Let us begin with the surface that the binder came to cover: a stretch of helix and its neighbouring loops, mixing charged, polar and hydrophobic side chains, on a diguanylate cyclase from Gammaproteobacteria. The binder was a nanobody, and a script chose its mutations.

The target sequence: MNGKQIDNKAAVATCPAGDDKCTNISEVKRLQEEIKQLAALVRTDELTRLFNFRYFNQALSLEMERTRRSGPPTCLIMLDLDHFKAINDAYGHEAGNVVLGHISSLIRKTVRRLDIACRYGGEEFTIILPDTTLRQGVRFANRLRLIIENSPTKTSDALLGIEASFGVVVYTKGDQSTEKEFVEKVDSFLYLAKQEGRNKVCHTSFSDEDNSGSASKKLKIESTGSATS

The starting nanobody: QVQLQESGGGLVQAGGSLRLSCAVSGSTFIVADMGWYRQAPGKQREFVASITRRGRTNYRDSVKGRFTISRDNAKNTVYLQMNSLKPEDTAVYYCNAIVSENYLFEDIYYYWGQGTQVTVSS

Predicted structure:
């Protein structure tokens, strides 16, 4: 009795004799894989397959710390789908979920490998752009806004035109903002975009260097009157 | 090669009206957003109005109700109807466009016109 259990127990966590036939090692590997799968679910939103709010907070803290230590700026984007409640009211929640899935697909196709895209709330999304200046972030946001505007969502009942409003902020070395303050700032610019008519990007003011004559005559992102104030 | 051509500026008395226009020309492209900015002497360039391809408009608060932006997508032309003009509306007005080569928006380009003077006398 004890010899049979001892043989099986010898392979439970680690098999010191290297017994490949131990059934308990097989069960440990299975449980480890199940834990990995469950951990992935904790990090992502099931509907959109983007990262969730918890992961966003962890990733933002890490990238802001990287900027404090290394210097390259971190850009943060927050966006909200314009009139999303009206879509749900007119076409039902299933159509709204199709819209969310479609928008999430457009976001995934637009971000780079190191960018972190998250579902922040119901129809709110955030994007963390490591090593990205304010001008680069604003260009990215306007590109995504135009992609969304020009990529209607096909639902069972209709082809839906979708628009979104954006806030964009940057965190630079020497910035004293906390993570909470940085998120509150991007949220305030998102709110401004909605107040100014929606389907718009609002952002912090560019620095004097961003507005200087070092810019070429080629295409560049200009600050707007609403953004420069 | 994209070019923006502004017209319609000039001198007008306070309370008067002007209509600015700006045509976007060049090779194959998609004009997404169009808009107007202005710059008075010694001041920063400021936003006036914008209009998206689908017709969504945005206005600076100080011009709401007096200015109307519109566009003709077939002509790639944007218009700014300016009514009830005030001396503080005096500035050089610049047309702006966001342009892409395709509907995938793989790259976007910003173009500016040369500006047209609007002068409102009291």
């Amino acid at each position: 009795m004890n010899g049979k259990q001892i043989d099986n127990k010898a392979a439970v966590a680690t098999c010191p004799a290297g017994d490949d036939k131990c059934t308990n090692i097989s069960e440990v590997k299975r449980l480890q894989e199940e834990i990995k799968q469950l951990a992935a679910l904790v990090r992502t939103d099931e509907l959109t397959r983007l990262f969730n709010f918890r992961y966003f907070n962890q990733a933002l803290s890490l990238e802001m710390e990287r900027t404090r230590r290394s210097g390259p700026p971190t850009c943060l984007i927050m966006l909200d789908l314009d009139h999303f409640k009206a879509i749900n009211d007119a076409y039902g929640h299933e159509a709204g979920n199709v819209v969310l899935g479609h928008i999430s697909s457009l976001i995934r196709k637009t971000v780079r490998r190191l960018d972190i895209a998250c579902r922040y709330g119901g129809e709110e999304f955030t994007i963390i752009l490591p090593d990205t200046t304010l001008r680069q972030g604003v260009r990215f946001a306007n590109r995504l806004r135009l992609i969304i505007e020009n990529s209607p969502t096909k639902t069972s009942d209709a082809l839906l035109g979708i628009e979104a409003s954006f806030g964009v902020v940057v965190y630079t070395k020497g910035d004293q903002s906390t993570e909470k303050e940085f998120v509150e700032k991007v949220d305030s610019f998102l709110y401004l975009a909605k107040q100014e008519g929606r389907n718009k990007v609002c952002h912090t003011s560019f620095s004097d260097e961003d507005n200087s004559g070092s810019a070429s005559k080629k295409l560049k992102i200009e600050s707007t009157g609403s953004a420069t104030s | 090669q994209v070019q923006l051509q502004e017209s319609g500026g000039g001198l007008v008395q306070a309370g008067g009206s002007l209509r600015l226009s700006c045509a976007v020309s060049g090779s194959t492209f998609i004009v997404a957003d169009m808009g107007w900015y202005r710059q008075a002497p010694g001041k920063q360039r400021e936003f006036v109005a914008s209009i998206t391809r689908r017709g969504r408009t945005n206005y600076r608060d100080s011009v709401k109700g007096r200015f109307t932006i519109s566009r003709d997508n077939a002509k790639n032309t944007v218009y700014l109807q300016m009514n009830s003009l005030k001396p503080e509306d005096t500035a050089v007005y610049y047309c702006n466009a966001i342009v892409s080569e395709n509907y995938l928006f793989e790259d976007i380009y910003y173009y500016w016109g040369q500006g047209t003077q609007v002068t409102v006398s009291s």

Every structure and binding outcome here came from computation, and none was measured. Numbering runs sequentially along each chain, not by an antibody scheme.

## Mutant 1

We start with p.Asp33Lys in the binder's CDR1 loop and p.Phe105Tyr + p.Ile108Val in CDR3. The starting design had no reliable placement on the target, so the old contacts were unknown. The predicted call was reduced binding. The mutant could not be placed either, which left no structural explanation.

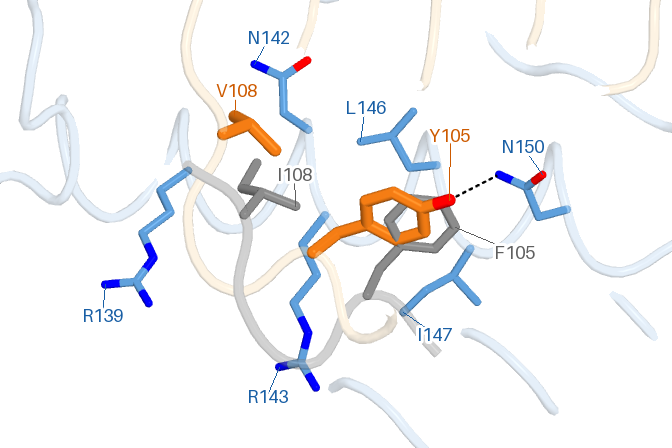
Mutations p.Phe105Tyr + p.Ile108Val near target Arg143, Leu146 and Asn150, with old side chains gray, new ones orange and target residues blue. Each close-up shows one of several predicted models, with close polar atoms joined by dashes; the description keeps to bonds found in a majority of the models.

## Mutant 2

Next came p.Leu104Asn + p.Ile108Val, both in CDR3, again without known contacts. Against the starting design, computed binding was worse. No trustworthy pose emerged to tell us why.

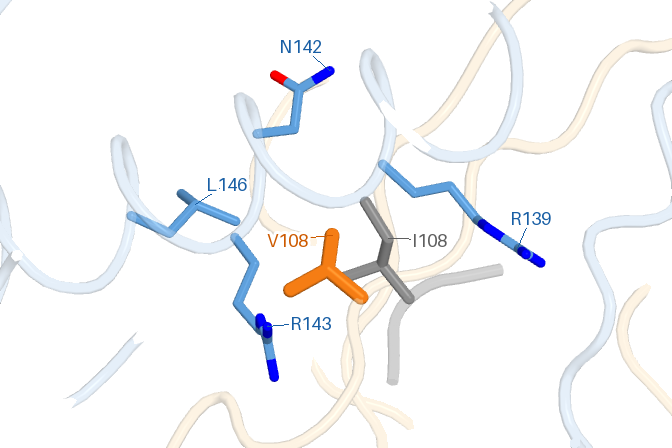
Mutation p.Ile108Val near target Arg139, Asn142, Arg143 and Leu146.

## Mutant 3

Still on the unplaced starting design, p.Ile108Val + p.Tyr110Glu shortened one CDR3 side chain and made another acidic. The pair was expected to improve binding greatly, and this became the best design so far.

Now we had a credible pose. Val108 rested against target Asn142, Arg143 and Leu146, while Glu110 hydrogen-bonded to target His203. Val108 had appeared in both earlier losers, so Glu110, or the pairing, plausibly made the difference.

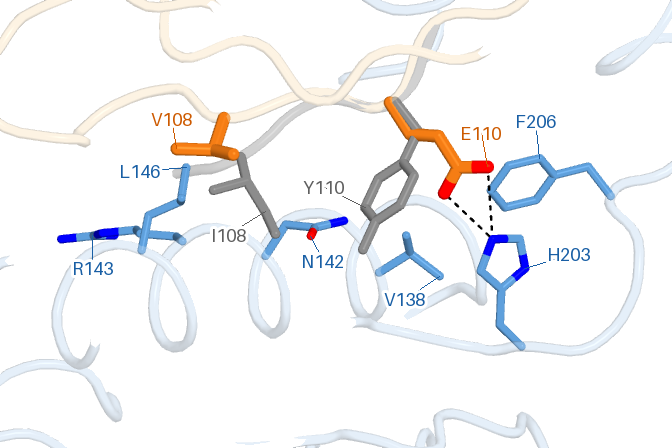
Mutations p.Ile108Val + p.Tyr110Glu near target Asn142, Leu146 and His203, with the old binder overlaid on the mutant's pose.

## Mutant 4

On that background, consider p.Ile98Phe + p.Phe105Tyr in CDR3. Ile98 had touched target Asn142. Phe105 had lain against target Leu146, Ile147 and Asn150, with a backbone hydrogen bond to Arg143. Per the model, the pair probably lowered affinity sharply. The pose became uncertain, perhaps because this version of the loop could not accommodate two larger side chains.

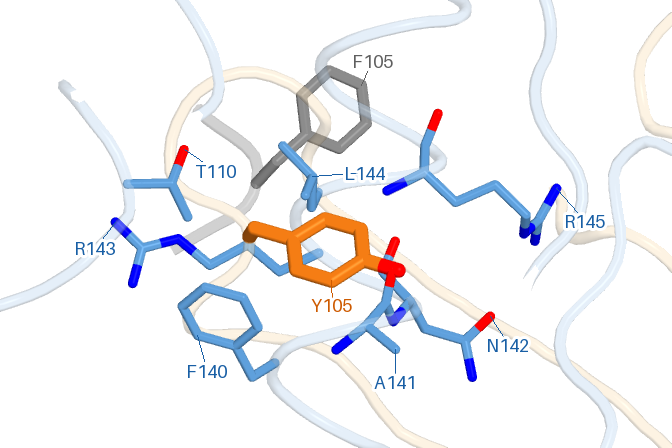
Mutation p.Phe105Tyr overlaid on the earlier pose, near target Asn142, Arg143 and Arg145.

## Mutant 5

With p.Asp33Ile + p.Arg56Gln + p.Phe105Gln, all three CDRs changed. Asp33 and Arg56 had formed salt bridges with target Arg145 and Glu163, respectively, and Phe105 had covered target Leu146 and Ile147. Carrying these mutations, the binder was severely impaired in predicted binding and had no dependable placement. Removing two charge pairs and an aromatic contact together was a likely cause.

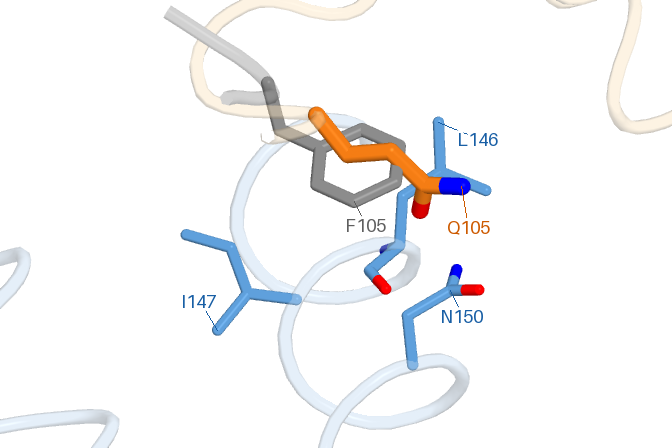
Mutation p.Phe105Gln overlaid on the earlier pose, near target Leu146, Ile147 and Asn150.

## Mutant 6

Now take p.Leu104Asn + p.Phe105Tyr + p.Tyr109Asp, all in CDR3. Leu104 had lacked a lasting contact, Phe105 had sat on the Leu146 patch, and Tyr109 had leaned on target Arg139. The prediction was much stronger binding than mutant 3, and all three were carried forward.

The pose shifted. Asn104 made a backbone hydrogen bond to target Arg143. Tyr105 contacted target Arg143, Leu146 and Ile147 and hydrogen-bonded to Asn150. Asp109 formed salt bridges with target Arg135 and Arg139, and Glu110 reached target Phe206. An acid suits neighbouring arginines, and tyrosine suits a hydrophobic patch with a polar rim, although neither contribution was isolated.

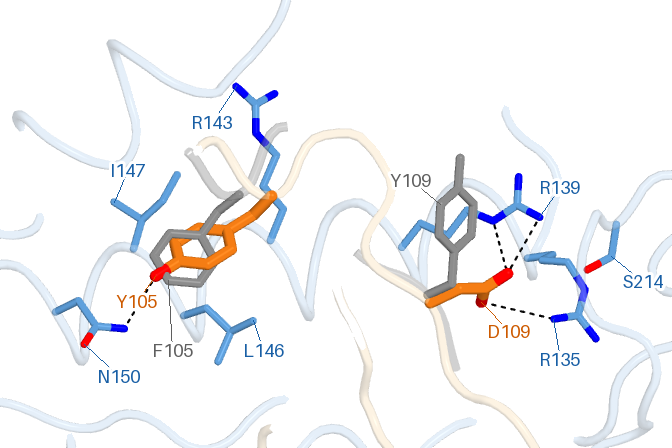
Mutations p.Phe105Tyr + p.Tyr109Asp near target Arg135, Arg139, Leu146 and Asn150.

## Mutant 7

Then came p.Thr57Ala + p.Ile98Phe. Thr57, in CDR2, had no persistent partner, while Ile98 had touched target Asn142. Against the best design so far, computed binding was better, and both mutations stayed.

Ala57 had no regular contact, and Phe98 still met Asn142, but the binder moved. Thr52 and Arg54 gained target Glu149 and Pro152, respectively, while Asp33 approached the like-charged Glu149. Asn58 lost its hydrogen bond to the target's Glu196 backbone, and Asp109 lost its Arg135 bridge and its packing against Arg139. The larger ring may have reseated the binder. Notice that Phe98 and Tyr105 had lost together in mutant 4, so context apparently mattered.

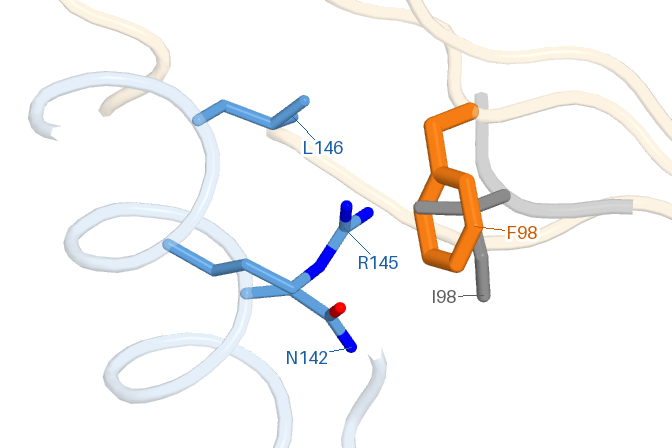
Mutation p.Ile98Phe near target Asn142, Arg145 and Leu146.

## Mutant 8

Before p.Ala32Glu + p.Asp109Gly, Ala32 in CDR1 had touched target Leu146, and Asp109 had bridged to target Arg139 and Lys220. The pair was expected to weaken binding relative to mutant 7.

Glu32 kept Leu146 and, like binder Arg53, gained a hydrogen bond to target Asn150, but it sat near the acidic Glu149. Gly109 lost both bridges, and contacts with target Pro152 and Leu219 also went. The electrostatic costs probably outweighed the new bonds.

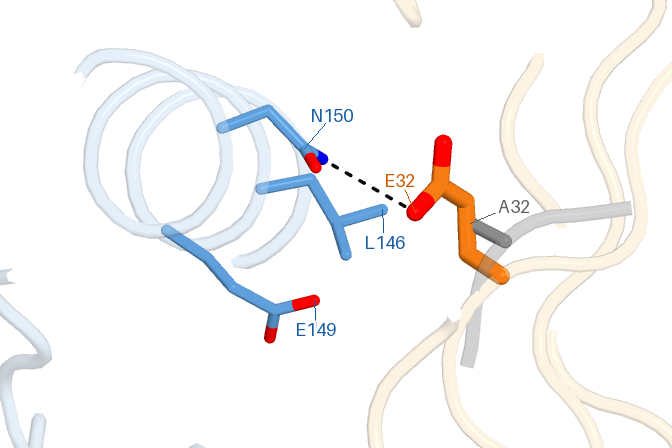
Mutation p.Ala32Glu near target Leu146, Glu149 and Asn150.

## Mutant 9

What about p.Asp33Asn + p.Glu106Asp? Asp33 had paired with target Arg145 beside Glu149, and Glu106 in CDR3 had rested on target Arg143. By the model's account, affinity probably fell steeply.

In a shifted pose, Asp106 still touched Arg143, but Asn33 offered Arg145 only a hydrogen bond, and framework Trp112 lost its bond to the target's Leu219 backbone. The salt bridge may have been worth more than relief from Glu149.

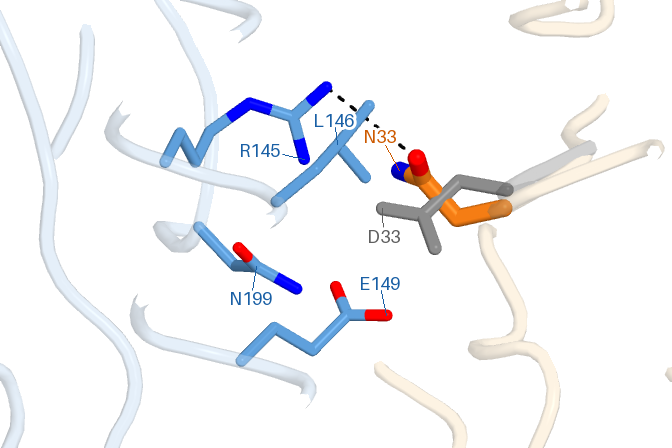
Mutation p.Asp33Asn near target Arg145 and Glu149.

## Mutant 10

The set p.Asp33Tyr + p.Phe98Gln + p.Glu106Trp replaced partners of target Arg145, Asn142 and Arg143, respectively. With it, the binder was predicted to bind far more weakly. No reliable pose remained, so lost charges and added bulk were only candidate explanations.

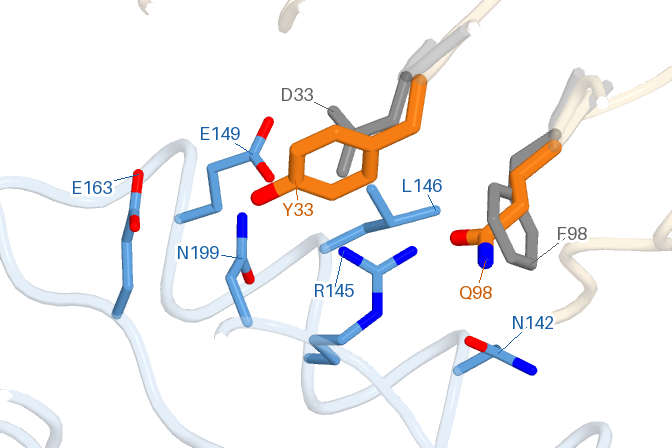
Mutations p.Asp33Tyr + p.Phe98Gln overlaid on the earlier pose, near target Asn142, Arg145 and Glu149.

## Mutant 11

In p.Ala32Val + p.Glu106Gln, the old residues had touched target Leu146 and Arg143, respectively. The computed verdict was greatly reduced binding.

Both contacts survived, but the pose moved. Phe98 and Tyr105 gained some packing, while Asn104 lost its bond to Arg143, and Arg45 and Arg54 left target Ile221 and Pro152. A branched valine may have displaced the binder, or neutral glutamine may have attracted Arg143 less.

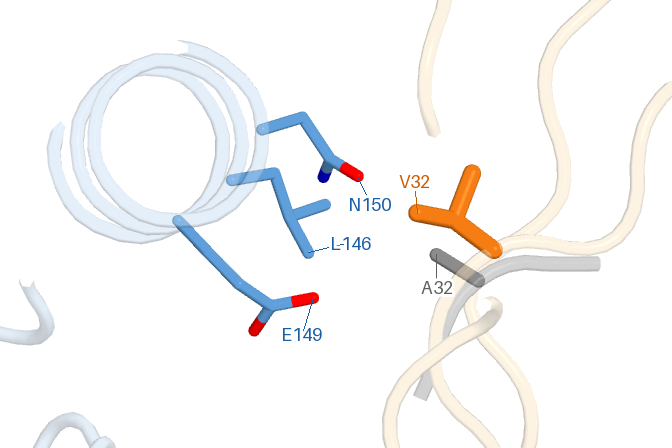
Mutation p.Ala32Val near target Leu146, Glu149 and Asn150.

## Mutant 12

Next was p.Ala32Ile + p.Tyr105Arg + p.Tyr111Ser. Ala32 and Tyr105 had shared target Leu146, while Tyr111 in CDR3 had no stable partner. Compared with the best design so far, modelled binding was far worse. The binder could not be placed with confidence, possibly because Arg105 brought positive charge toward target Arg143.

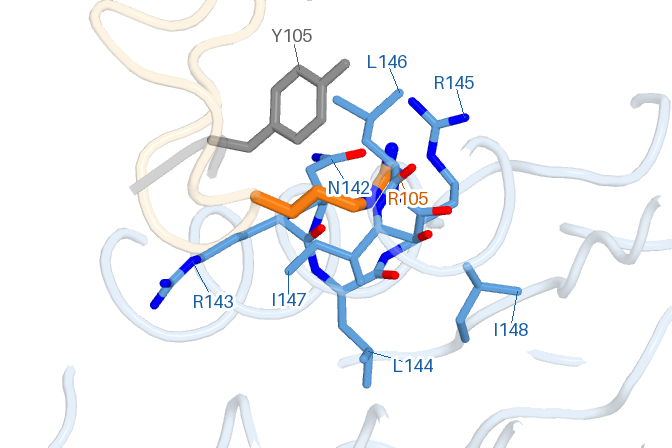
Mutation p.Tyr105Arg overlaid on the earlier pose, near target Arg143, Leu146 and Ile147.

## Mutant 13

Consider p.Thr52Glu + p.Asn104Asp + p.Tyr105Trp. Thr52 in CDR2 had touched target Glu149, and Asn104 and Tyr105 had hydrogen-bonded to target Arg143 and Asn150, respectively. The trio was expected to weaken binding greatly. The pose was unresolved, but Glu149 may have repelled Glu52, and tryptophan may have fitted the tyrosine's site poorly.

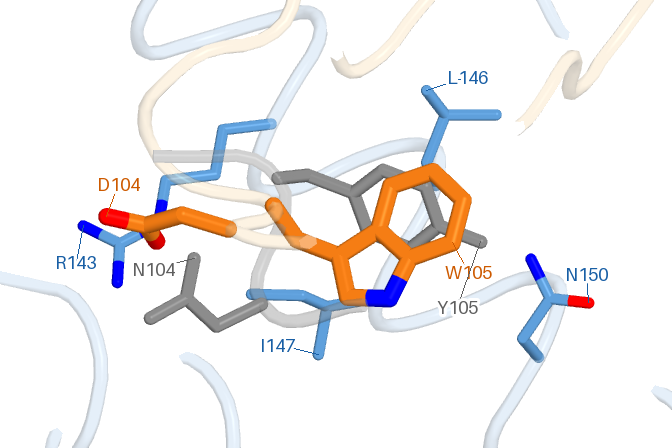
Mutations p.Asn104Asp + p.Tyr105Trp overlaid on the earlier pose, near target Arg143, Leu146 and Asn150.

## Mutant 14

The pair p.Ala32Glu + p.Tyr111Arg changed the alanine on target Leu146 and a tyrosine without lasting contacts. Per the model, it probably lowered affinity substantially.

Glu32 again bonded to target Asn150, and Arg111 found no partner. The binder shifted, losing Asp109's bridge to target Arg139 and contacts with target Pro152 and Ile221. Extra bulk at position 32 was again a plausible cause.

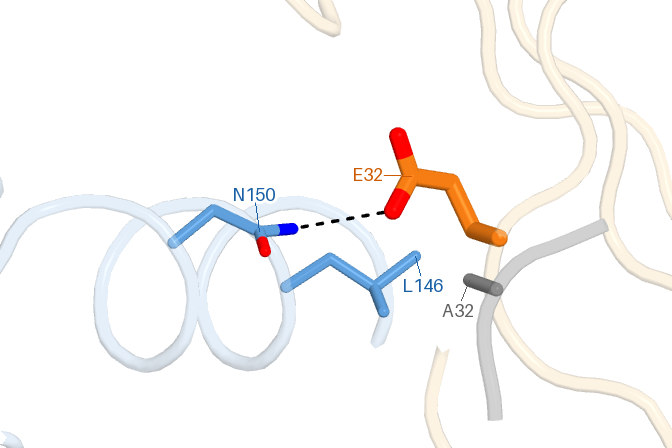
Mutation p.Ala32Glu near target Leu146 and Asn150.

## Mutant 15

Before p.Asn58Asp + p.Tyr105Val, Asn58 in CDR2 had only grazed target Glu163 and Gly197, while Tyr105 had engaged target Arg143, Leu146 and Asn150. Carrying both mutations, the binder was heavily impaired in predicted binding and had no convincing pose. Valine lacked the ring and hydroxyl, and Asp58 may have been repelled by Glu163.

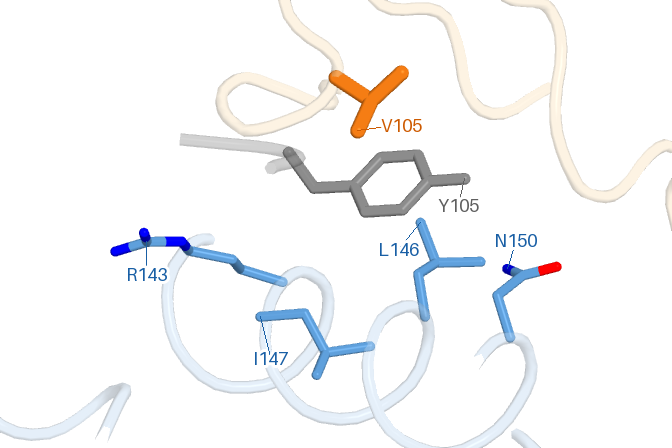
Mutation p.Tyr105Val overlaid on the earlier pose, near target Arg143, Leu146 and Asn150.

## Mutant 16

The pair p.Phe98Pro + p.Glu106Asp altered residues that had rested on target Asn142 and Arg143, respectively. The predicted call was much weaker binding. Placement became uncertain, perhaps because proline distorted the base of CDR3, though the shorter acid could also have contributed.

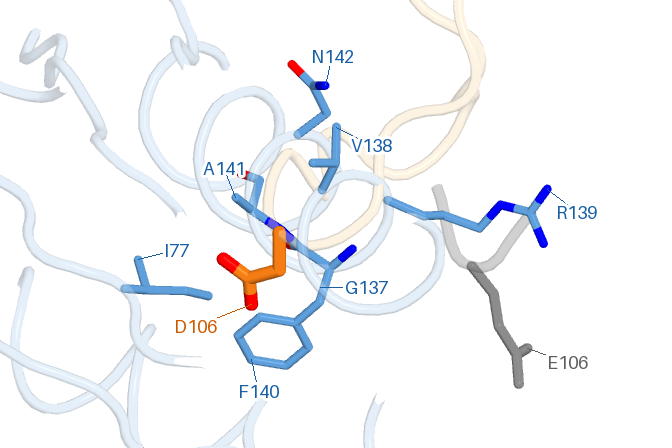
Mutation p.Glu106Asp overlaid on the earlier pose, near target Arg139 and Asn142.

## What this target wanted

The best design overall was mutant 7, predicted to bind far better than the start, with a confidently modelled interface. It carried p.Thr57Ala + p.Ile98Phe + p.Leu104Asn + p.Phe105Tyr + p.Ile108Val + p.Tyr109Asp + p.Tyr110Glu.

Its sequence: QVQLQESGGGLVQAGGSLRLSCAVSGSTFIVADMGWYRQAPGKQREFVASITRRGRANYRDSVKGRFTISRDNAKNTVYLQMNSLKPEDTAVYYCNAFVSENYNYEDVDEYWGQGTQVTVSS

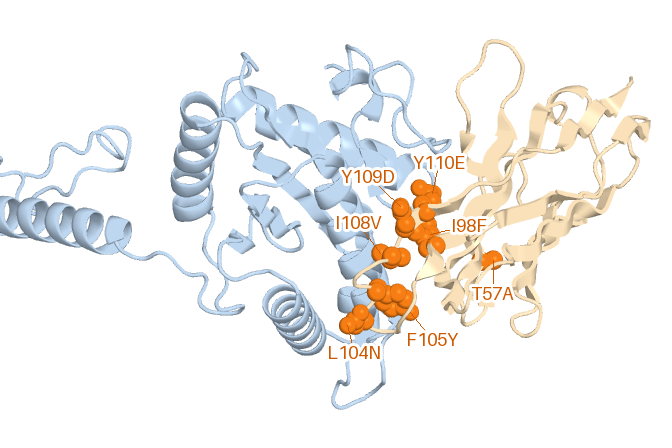
The whole final complex, with the target pale blue, the binder pale orange and side chains that differ from the start as orange spheres.

So what did the predictions favor? First, they favored complementary charges: binder Asp33 against target Arg145, Asp109 against Arg139 and Lys220, Glu106 beside Arg143, and Arg56 against Glu163. Glu110 arrived with a large gain, although it was not among the final contacts.

Second, they favored a close fit around target Asn142, Arg143 and Leu146, supplied by a small Ala32, a compact Val108, an aromatic Phe98, a backbone bond from Asn104, and Tyr105 reaching target Asn150. The framework extended the interface, with Tyr37 bonding to target Lys200, Phe47 on target Glu196 and Gly197, and Trp112 on target Leu219 through Ile221.

They disfavored mutants that enlarged Ala32, removed those charges, replaced Phe98 or Tyr105, or put new acids near target Glu149 or Glu163. Because the mutations always came in groups, these were preferences for combinations, and a side chain that lost in one setting could still belong to a better design in another.